The site considered here, on a CARD domain-containing protein from Amphimedon queenslandica, poses a problem of mixed chemistry. Its helices and loops place hydrophobic side chains close to carboxylates and exposed backbone, so a binder must cover nonpolar surface without leaving polar groups stranded. All structures and binding outcomes below are computed predictions, and experiments might show otherwise.

The target sequence is: MAKSASDLFRSISAKLKDSISSDLVVVSTSLYARSLITTQLHEEMLEGLDSNSNKAAKLVTVLQENLHAHTNPETYLQKVCSALKEKGQKQIVDIVNELEHTLSISVVQAIKSSSISIDEPEDTLSAADGTQGIQN

The starting binder, a nanobody, is: QVQLVESGGGLVQAGGTLKLSCAASGSISSFLEMAWYRQAPGKQRELVASITFRGREKYADSVKGRFTISKDNAENTLYLRMNSLKPEDTAVYYCKALQIEGRYAVDYWGQGTQVTVSS

Backbone model:
């Protein structure tokens, strides 16, 4: 029922790859500045001879791998989303907003299906703040 | 607005050496990457060598072992030392600098310097 952070990211990864291919320098620099990708990966985005399509695919793949390996994958995903929204163009921001909305819905549905008695209007007041619904 | 001015081009015999310079109007330490490109008549502009803000160098296969890119942050200057020059190295050489401005990556280009290698 509830999808993991990795599964949610995978579901939008193709759209994200396409949208970041023209903005790789800005996007990878934002991710690097927040310690979300390695120095080596950032430098590959700045200078390789590879096509932007191949570079975008590599960046998305590494983010997916980092999510799979991270001890706190929801926190890592929230930081990635924040980095993408800070510097991303409208198409990137729209994809990330969709992902964050879906993540918020999945958390609420998991809480409702595990609860024995629910008379409270929302599980938390933090759910009314979309960013708090993602952060732990 | 960043200005880049190349110098050091000229005519040289095959096997010779040239050193190109690219002077920047501002601090080069803030650029994410600087590079040399070249364009021979009738061909597309191609990357020759690049250097990132952390010093990682990359070279086109056709120039590896012969050309060396370097920068001097104190002098705000990018260099290309070209050894063992060949007639096929004949081109206009351009300096490029990469910076982020707001939400956009911006490339700054110099006007170019001619390198001609006679056989």
């Amino acid at each position: 029922m509830a999808k993991s952070a990795s599964d949610l990211f995978r579901s939008i990864s193709a759209k994200l790859k396409d949208s970041i291919s023209s903005d790789l320098v800005v996007v990878s620099t934002s991710l690097y500045a927040r310690s979300l990708i390695t120095t080596q990966l950032h430098e590959e985005m700045l200078e390789g001879l590879d096509s932007n399509s191949n570079k975008a695919a590599k960046l998305v793949t590494v983010l997916q791998e980092n999510l799979h390996a991270h001890t706190n994958p929801e926190t890592y995903l929230q930081k990635v989303c924040s980095a993408l929204k800070e510097k991303g163009q409208k198409q990137i921001v729209d994809i990330v907003n969709e992902l964050e909305h879906t993540l918020s819905i999945s958390v609420v549905q998991a809480i409702k299906s595990s609860s024995i008695s629910i008379d409270e209007p929302e599980d938390t007041l933090s759910a009314a703040d979309g960013t708090q619904g993602i952060q732990n | 607005q960043v200005q880049l001015v190349e110098s050091g081009g000229g005519l040289v015999q095959a096997g010779g050496t040239l050193k190109l310079s690219c002077a920047a109007s501002g601090s080069i330490s803030s650029f994410l990457e600087m590079a040399w490109y070249r364009q021979a008549p009738g061909k597309q502009r191609e990357l020759v060598a690049s250097i990132t803000f952390r010093g990682r160098e990359k070279y086109a296969d056709s120039v590896k072992g012969r050309f060396t890119i370097s920068k001097d942050n104190a002098e705000n200057t990018l260099y290309l030392r070209m050894n063992s020059l060949k007639p096929e190295d004949t081109a206009v050489y351009y300096c490029k600098a990469l910076q982020i401005e707001g939400r956009y990556a911006v490339d700054y280009w110099g006007q170019g310097t001619q390198v001609t290698v006679s056989s």

Numbering is sequential along each chain and follows no antibody scheme. Each step mutates the binder and is compared with the reference, the best design up to that point.

## Step 1: Ser50, Leu98 and Arg103

The mutations are serine 50 to tyrosine, leucine 98 to tryptophan and arginine 103 to tyrosine. Ser50, in CDR2, has no lasting contact. In CDR3, Leu98 rests on target Val25, and Arg103 hydrogen-bonds to the target's Glu86 and Gly88 backbone and, through its own backbone, to Gln89.

The variant ranks far lower and cannot be placed reliably. Crowding or lost hydrogen bonds could be responsible.

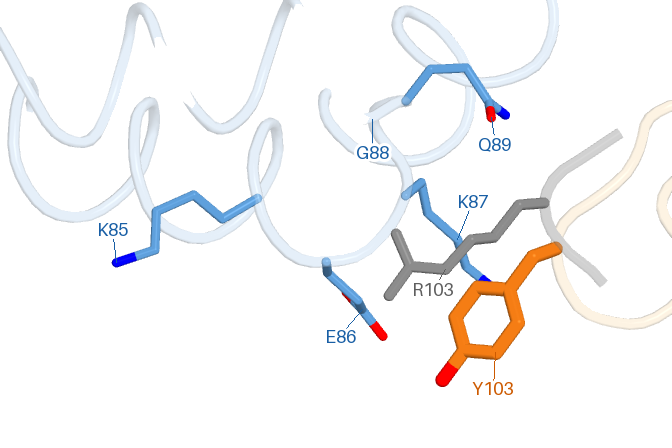
Arginine 103 to tyrosine, overlaid on the reference pose near target Lys85 to Gln89, with the old side chain gray, the new orange and the target blue. These views use one predicted model apiece and draw its polar contacts as dashes; the discussion ignores those that don't recur across predictions.

## Step 2: Glu33

In CDR1, glutamate 33 to arginine replaces a residue that only grazes target Leu46 and Glu47.

This design ranks far higher and becomes the reference. Arg33 hydrogen-bonds to the Leu46 backbone and lies against Glu47. Removing a negative charge beside a target carboxylate probably relieves repulsion.

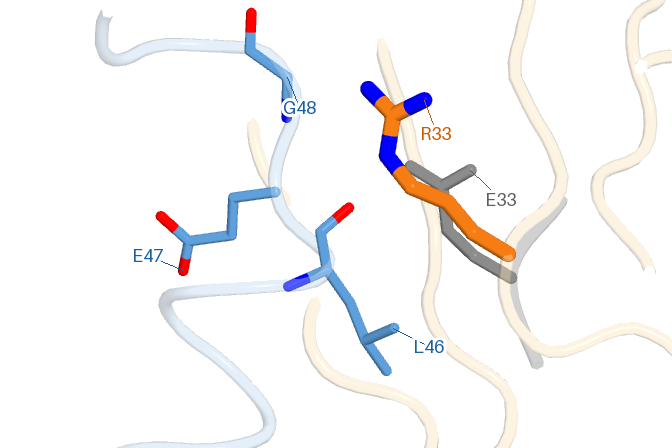
Glutamate 33 to arginine, beside target Leu46, Glu47 and Gly48.

## Step 3: Arg33, Phe53 and Gln99

Arginine 33 to leucine alters those new contacts, alongside phenylalanine 53 to isoleucine and glutamine 99 to arginine. Phe53 (CDR2) covers target His42 and Leu46, while Gln99 (CDR3) has no persistent partner.

The combination ranks higher and is carried forward. Leu33 meets Leu46, and neither Ile53 nor Arg99 holds a contact. The contacts do not explain the gain, but position 33 apparently needs no positive charge.

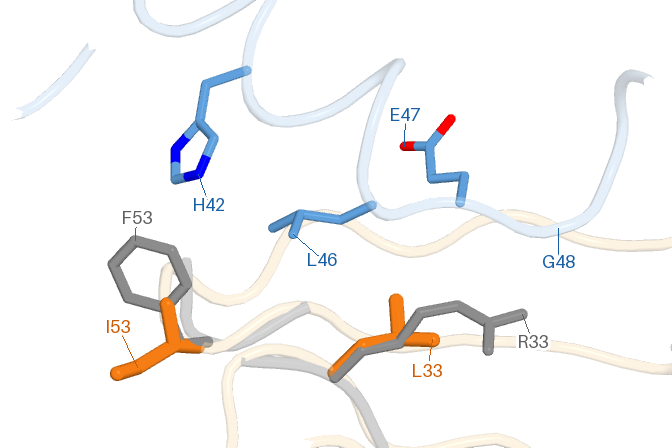
Arginine 33 to leucine and phenylalanine 53 to isoleucine, near target His42, Leu46 and Glu47.

## Step 4: Arg103, Tyr104 and Ala105

CDR3 receives arginine 103 to isoleucine, tyrosine 104 to proline and alanine 105 to glycine. Arg103 engages the target loop from Lys87 to Gln89, Tyr104 hydrogen-bonds to Gln89, and Ala105 touches target Val25.

The result ranks far lower, with no dependable pose. Adjacent proline and glycine may disturb the shape of CDR3.

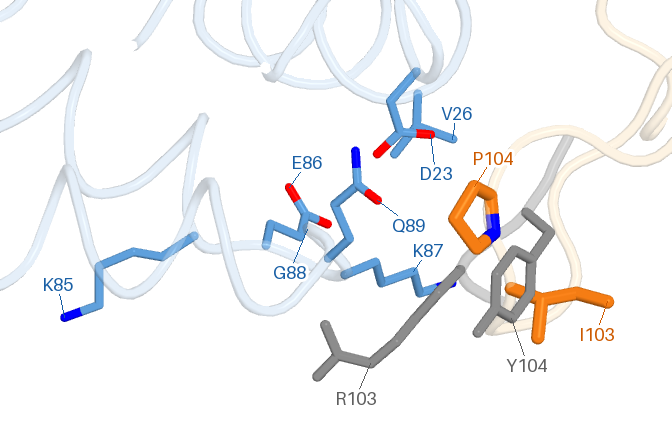
Arginine 103 to isoleucine and tyrosine 104 to proline, near target Val26 and Lys85 to Gln89.

## Step 5: Leu32, Arg54 and Arg56

This step combines leucine 32 to valine, arginine 54 to tyrosine and arginine 56 to asparagine. Leu32 (CDR1) contacts target Leu46. In CDR2, Arg54 spans target Tyr32, Thr39 and His42 and forms a salt bridge with Glu43, which Arg56 also touches.

Together they rank far lower. Val32 and Tyr54 keep the same neighbours and Asn56 hydrogen-bonds to Glu43, but the salt bridge disappears. Reduced positive charge and the shorter valine may both contribute.

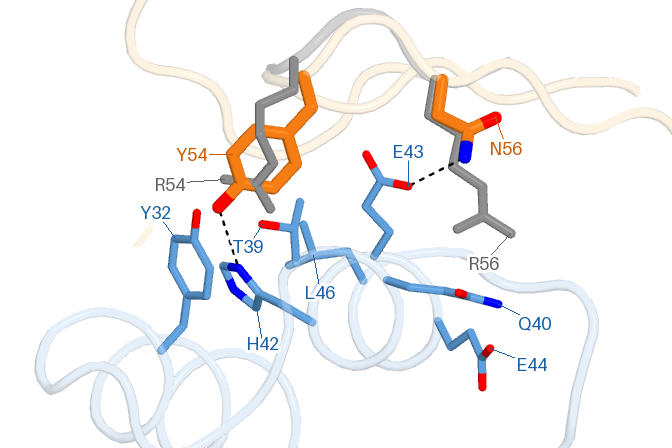
Arginine 54 to tyrosine and arginine 56 to asparagine, near target Tyr32, His42 and Glu43.

## Step 6: Leu32

Leucine 32 to proline changes the side chain lying against target Leu46.

Proline ranks lower. It reaches target Val25 as well as Leu46, but binder Leu33 loses Leu46, suggesting that the rigid ring reshapes CDR1.

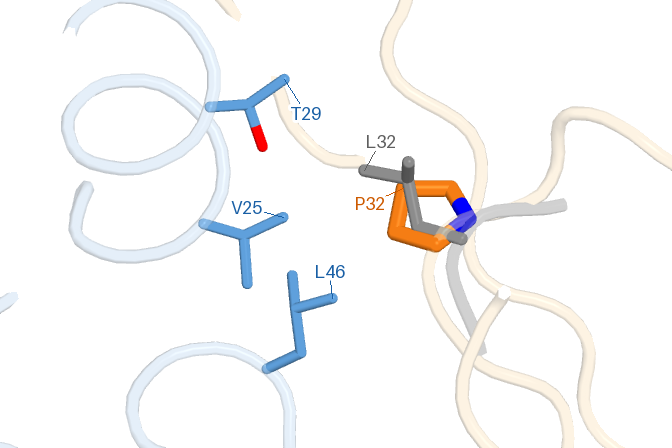
Leucine 32 to proline, beside target Val25, Thr29 and Leu46.

## Step 7: Arg56, Leu98 and Arg103

Arginine 56 to serine, leucine 98 to tyrosine and arginine 103 to glutamine replace residues touching the target's Glu43, Val25 and Lys87 to Gln89 loop, respectively.

The variant ranks about level, and the reference stays. Ser56 has only marginal contacts and Gln103 loses the loop hydrogen bonds. Tyr98 keeps Val25 and adds packing and a backbone hydrogen bond at target Leu46, so gains may offset losses.

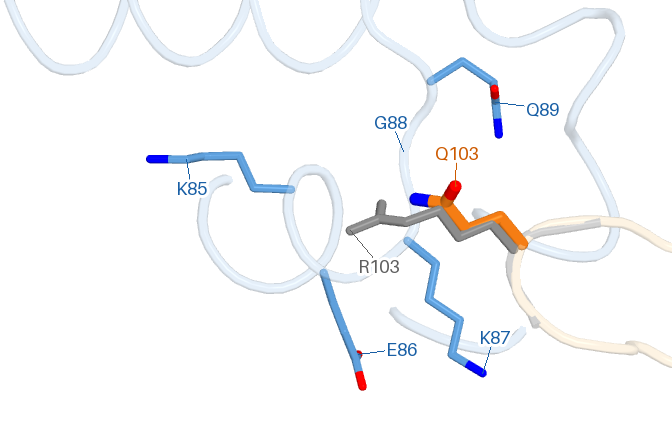
Arginine 103 to glutamine, beside target Lys85 to Gln89.

## Step 8: Arg54 and Lys58

Arginine 54 to histidine accompanies lysine 58 to arginine in CDR2. Arg54 pairs with target Glu43 and hydrogen-bonds to His42, while Lys58 lies across target Glu47 and Leu49.

Ranking higher, the pair becomes the reference. His54 gives up the salt bridge but retains the hydrogen bond and packing against target Tyr32, Thr39 and Glu43. Arg58 adds a salt bridge to Glu47, a plausible benefit of its longer reach, although neither mutation is isolated.

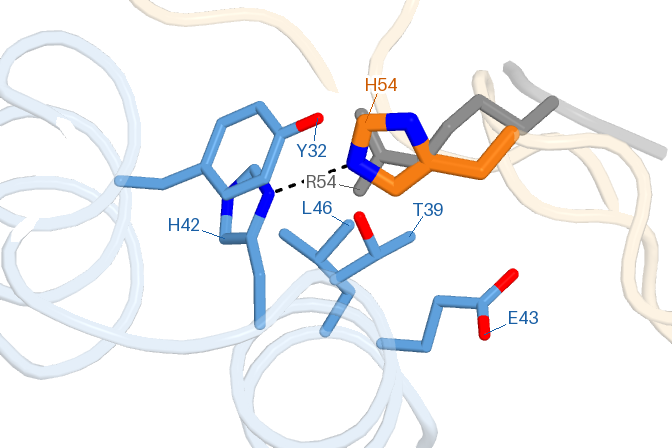
Arginine 54 to histidine, among target Tyr32, Thr39, His42 and Glu43.

## Step 9: Arg58

Arginine 58 to tyrosine exchanges a partner of target Glu47 and Leu49 for an aromatic residue.

The design ranks lower. Tyr58 still covers both but cannot form the salt bridge, suggesting that packing alone is worth less here.

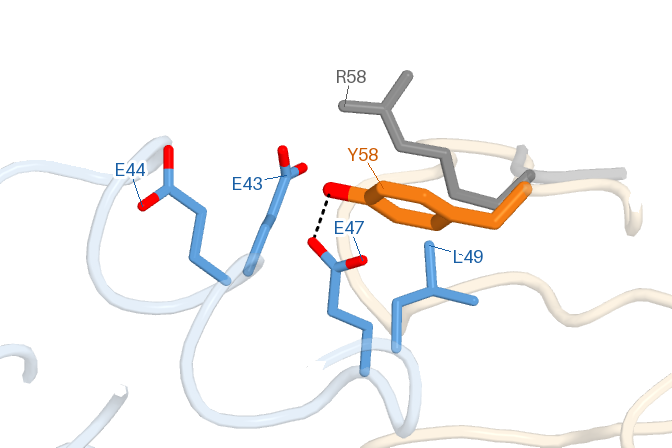
Arginine 58 to tyrosine, near target Glu47 and Leu49.

## Step 10: Thr52 and Arg56

The CDR2 mutations are threonine 52 to asparagine and arginine 56 to tyrosine. Thr52 hydrogen-bonds to target Glu43, and Arg56 now forms salt bridges with Glu43 and Glu47.

This pair ranks lower. Asn52 hydrogen-bonds to Glu47 instead, as does binder Ser50, while Tyr56 merely leans on Glu43. The new bonds probably fail to repay the lost charge pairing.

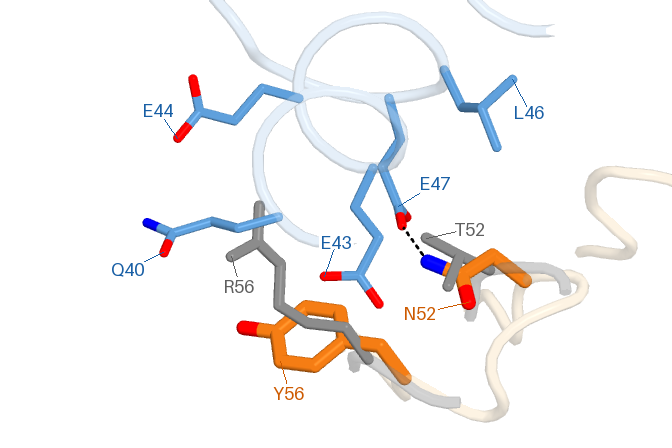
Threonine 52 to asparagine and arginine 56 to tyrosine, near target Glu43 and Glu47.

## Step 11: Arg56

Arginine 56 to tyrosine is made alone, again opposite target Glu43 and Glu47.

By itself it ranks far lower. Tyr56 touches Glu43, but the salt bridges vanish along with binder Thr52's hydrogen bond. In this reference, Arg56 appears to support a wider polar network.

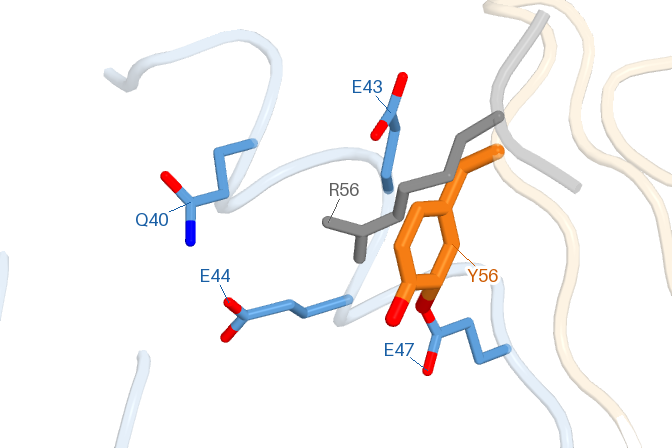
Arginine 56 to tyrosine, facing target Gln40, Glu43, Glu44 and Glu47.

## Step 12: Ile53 and His54

Isoleucine 53 to methionine joins histidine 54 to tyrosine. Ile53 just brushes target Leu46, whereas His54 sits among target Tyr32, Thr39, His42 and Glu43.

The rank is essentially unchanged, and neither is kept. Met53 finds no stable partner, and Tyr54 preserves the packing and the His42 hydrogen bond, so either polar ring seems acceptable.

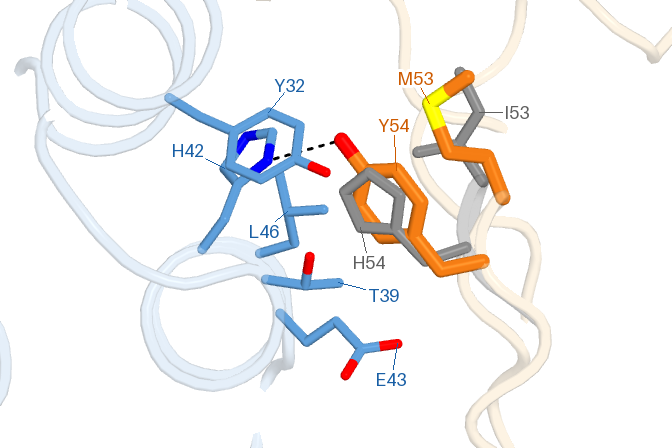
Isoleucine 53 to methionine and histidine 54 to tyrosine, near target Tyr32, His42 and Leu46.

## Step 13: Gly102

Glycine 102 to tyrosine adds a ring where the CDR3 backbone hydrogen-bonds to target Lys87.

It ranks about the same and is not adopted. The bond persists, presumably because it requires no particular side chain.

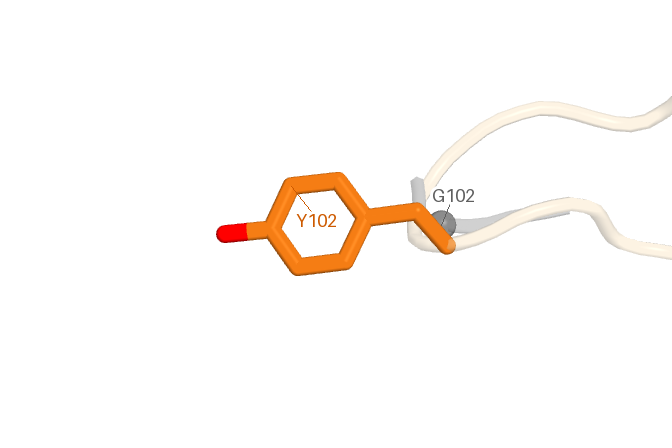
Glycine 102 to tyrosine, with no target residue close enough to draw.

## Step 14: Arg58, Ile100 and Tyr104

Arginine 58 to lysine comes with isoleucine 100 to leucine and tyrosine 104 to serine. Arg58 pairs with target Glu47, Ile100 (CDR3) covers target Val25, Val26 and Thr29, and Tyr104 meets target Gln89.

The set ranks lower. Lys58 lacks the salt bridge, Leu100 misses Val25, and Ser104 only skims Val26. Any of these losses could matter.

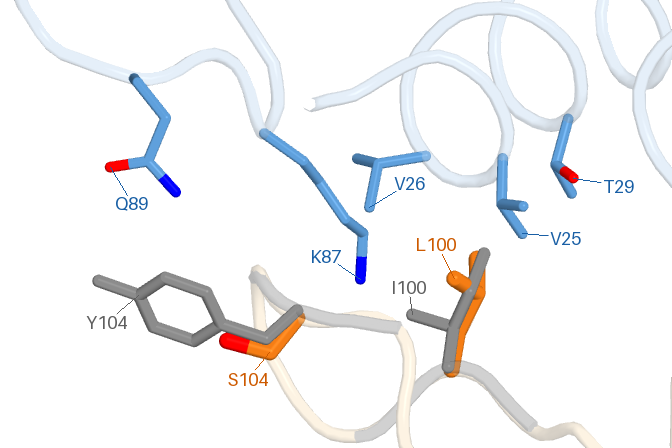
Isoleucine 100 to leucine and tyrosine 104 to serine, near target Val25, Val26, Thr29 and Gln89.

## Step 15: Thr52 and Arg56

Threonine 52 to lysine and arginine 56 to lysine both replace residues contacting target Glu43 and Glu47.

The double mutant ranks lower. Both lysines form salt bridges with Glu43, but the binder shifts, and its His54 leaves target Tyr32, Thr39 and His42. The placement of positive charge seems to matter more than its amount.

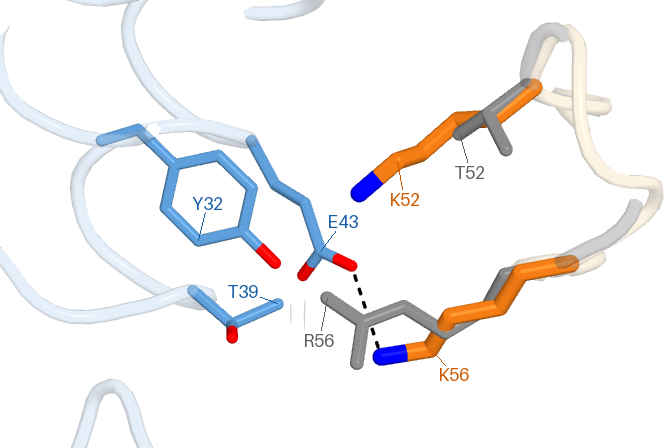
Threonine 52 and arginine 56 to lysine near target Tyr32, Thr39 and Glu43, with the old binder overlaid on the new pose.

## Step 16: Leu32 and Arg56

Leucine 32 to valine and arginine 56 to threonine alter the partners of target Leu46 and of the Glu43 and Glu47 pair.

These rank lower. Val32 retains Leu46, and Thr56 hydrogen-bonds to Glu43 without salt bridges. Lost charge is a likely cost, though valine may share responsibility.

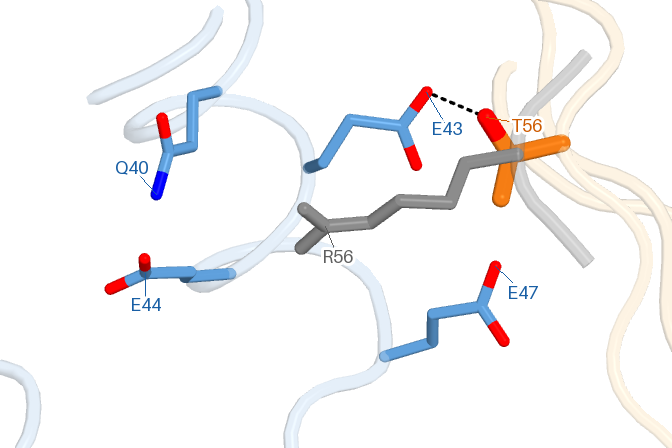
Arginine 56 to threonine, near target Glu43 and Glu47.

## Step 17: Leu32, His54 and Tyr104

Leucine 32 to serine, histidine 54 to phenylalanine and tyrosine 104 to isoleucine change residues contacting the target's Leu46, His42 region and Gln89, respectively.

The design ranks far lower, and its pose is uncertain. Serine offers little nonpolar surface and phenylalanine lacks a hydrogen-bonding group, but their roles remain conjectural.

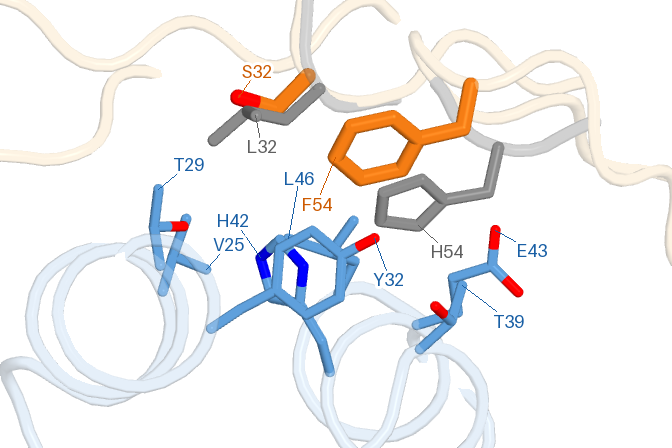
Leucine 32 to serine and histidine 54 to phenylalanine, near target Tyr32, His42 and Leu46.

## Step 18: Leu32

Leucine 32 to aspartate changes the CDR1 contact with target Leu46.

Aspartate ranks far lower. It still touches Leu46, so the likely penalty is stripping water from a carboxylate against a nonpolar side chain on an already acidic helix.

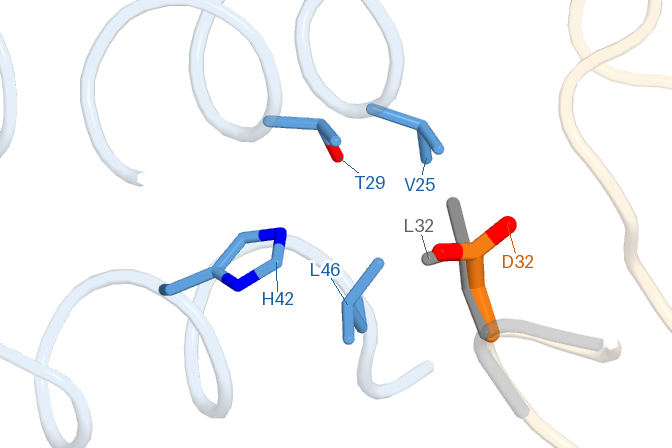
Leucine 32 to aspartate, near target Val25, Thr29, His42 and Leu46.

## The resulting design

The best design is the reference from step 8, which ranks far higher than the start and has a confidently predicted interface. It carries glutamate 33 to leucine, phenylalanine 53 to isoleucine, arginine 54 to histidine, lysine 58 to arginine and glutamine 99 to arginine.

Its sequence is: QVQLVESGGGLVQAGGTLKLSCAASGSISSFLLMAWYRQAPGKQRELVASITIHGRERYADSVKGRFTISKDNAENTLYLRMNSLKPEDTAVYYCKALRIEGRYAVDYWGQGTQVTVSS

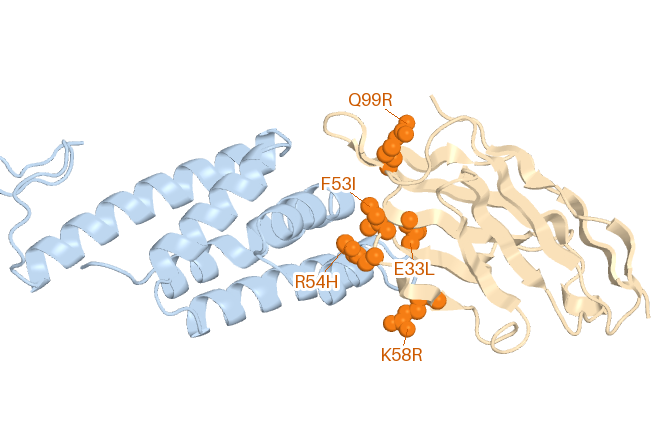
The final complex, with the target pale blue, the binder pale orange and side chains that differ from the start as orange spheres.

Against target Glu43 and Glu47, the predictions favor arginines at binder positions 56 and 58, supported by Thr52. At 54 they favor a ring able to hydrogen-bond to target His42. Beside target Leu46 they prefer leucine at 32, and leucine or arginine over glutamate at 33. Binder Leu98, Ile100 and Ala105 cover the nonpolar patch around target Val25, and residues 102 to 104 meet the Lys87 to Gln89 loop, although their individual requirements are mostly unresolved.

The predictions disfavor acidic residues at 32 or 33, proline at 32, tyrosine at 56 or 58, paired lysines at 52 and 56, and a proline and glycine rewrite of the stretch from 103 to 105.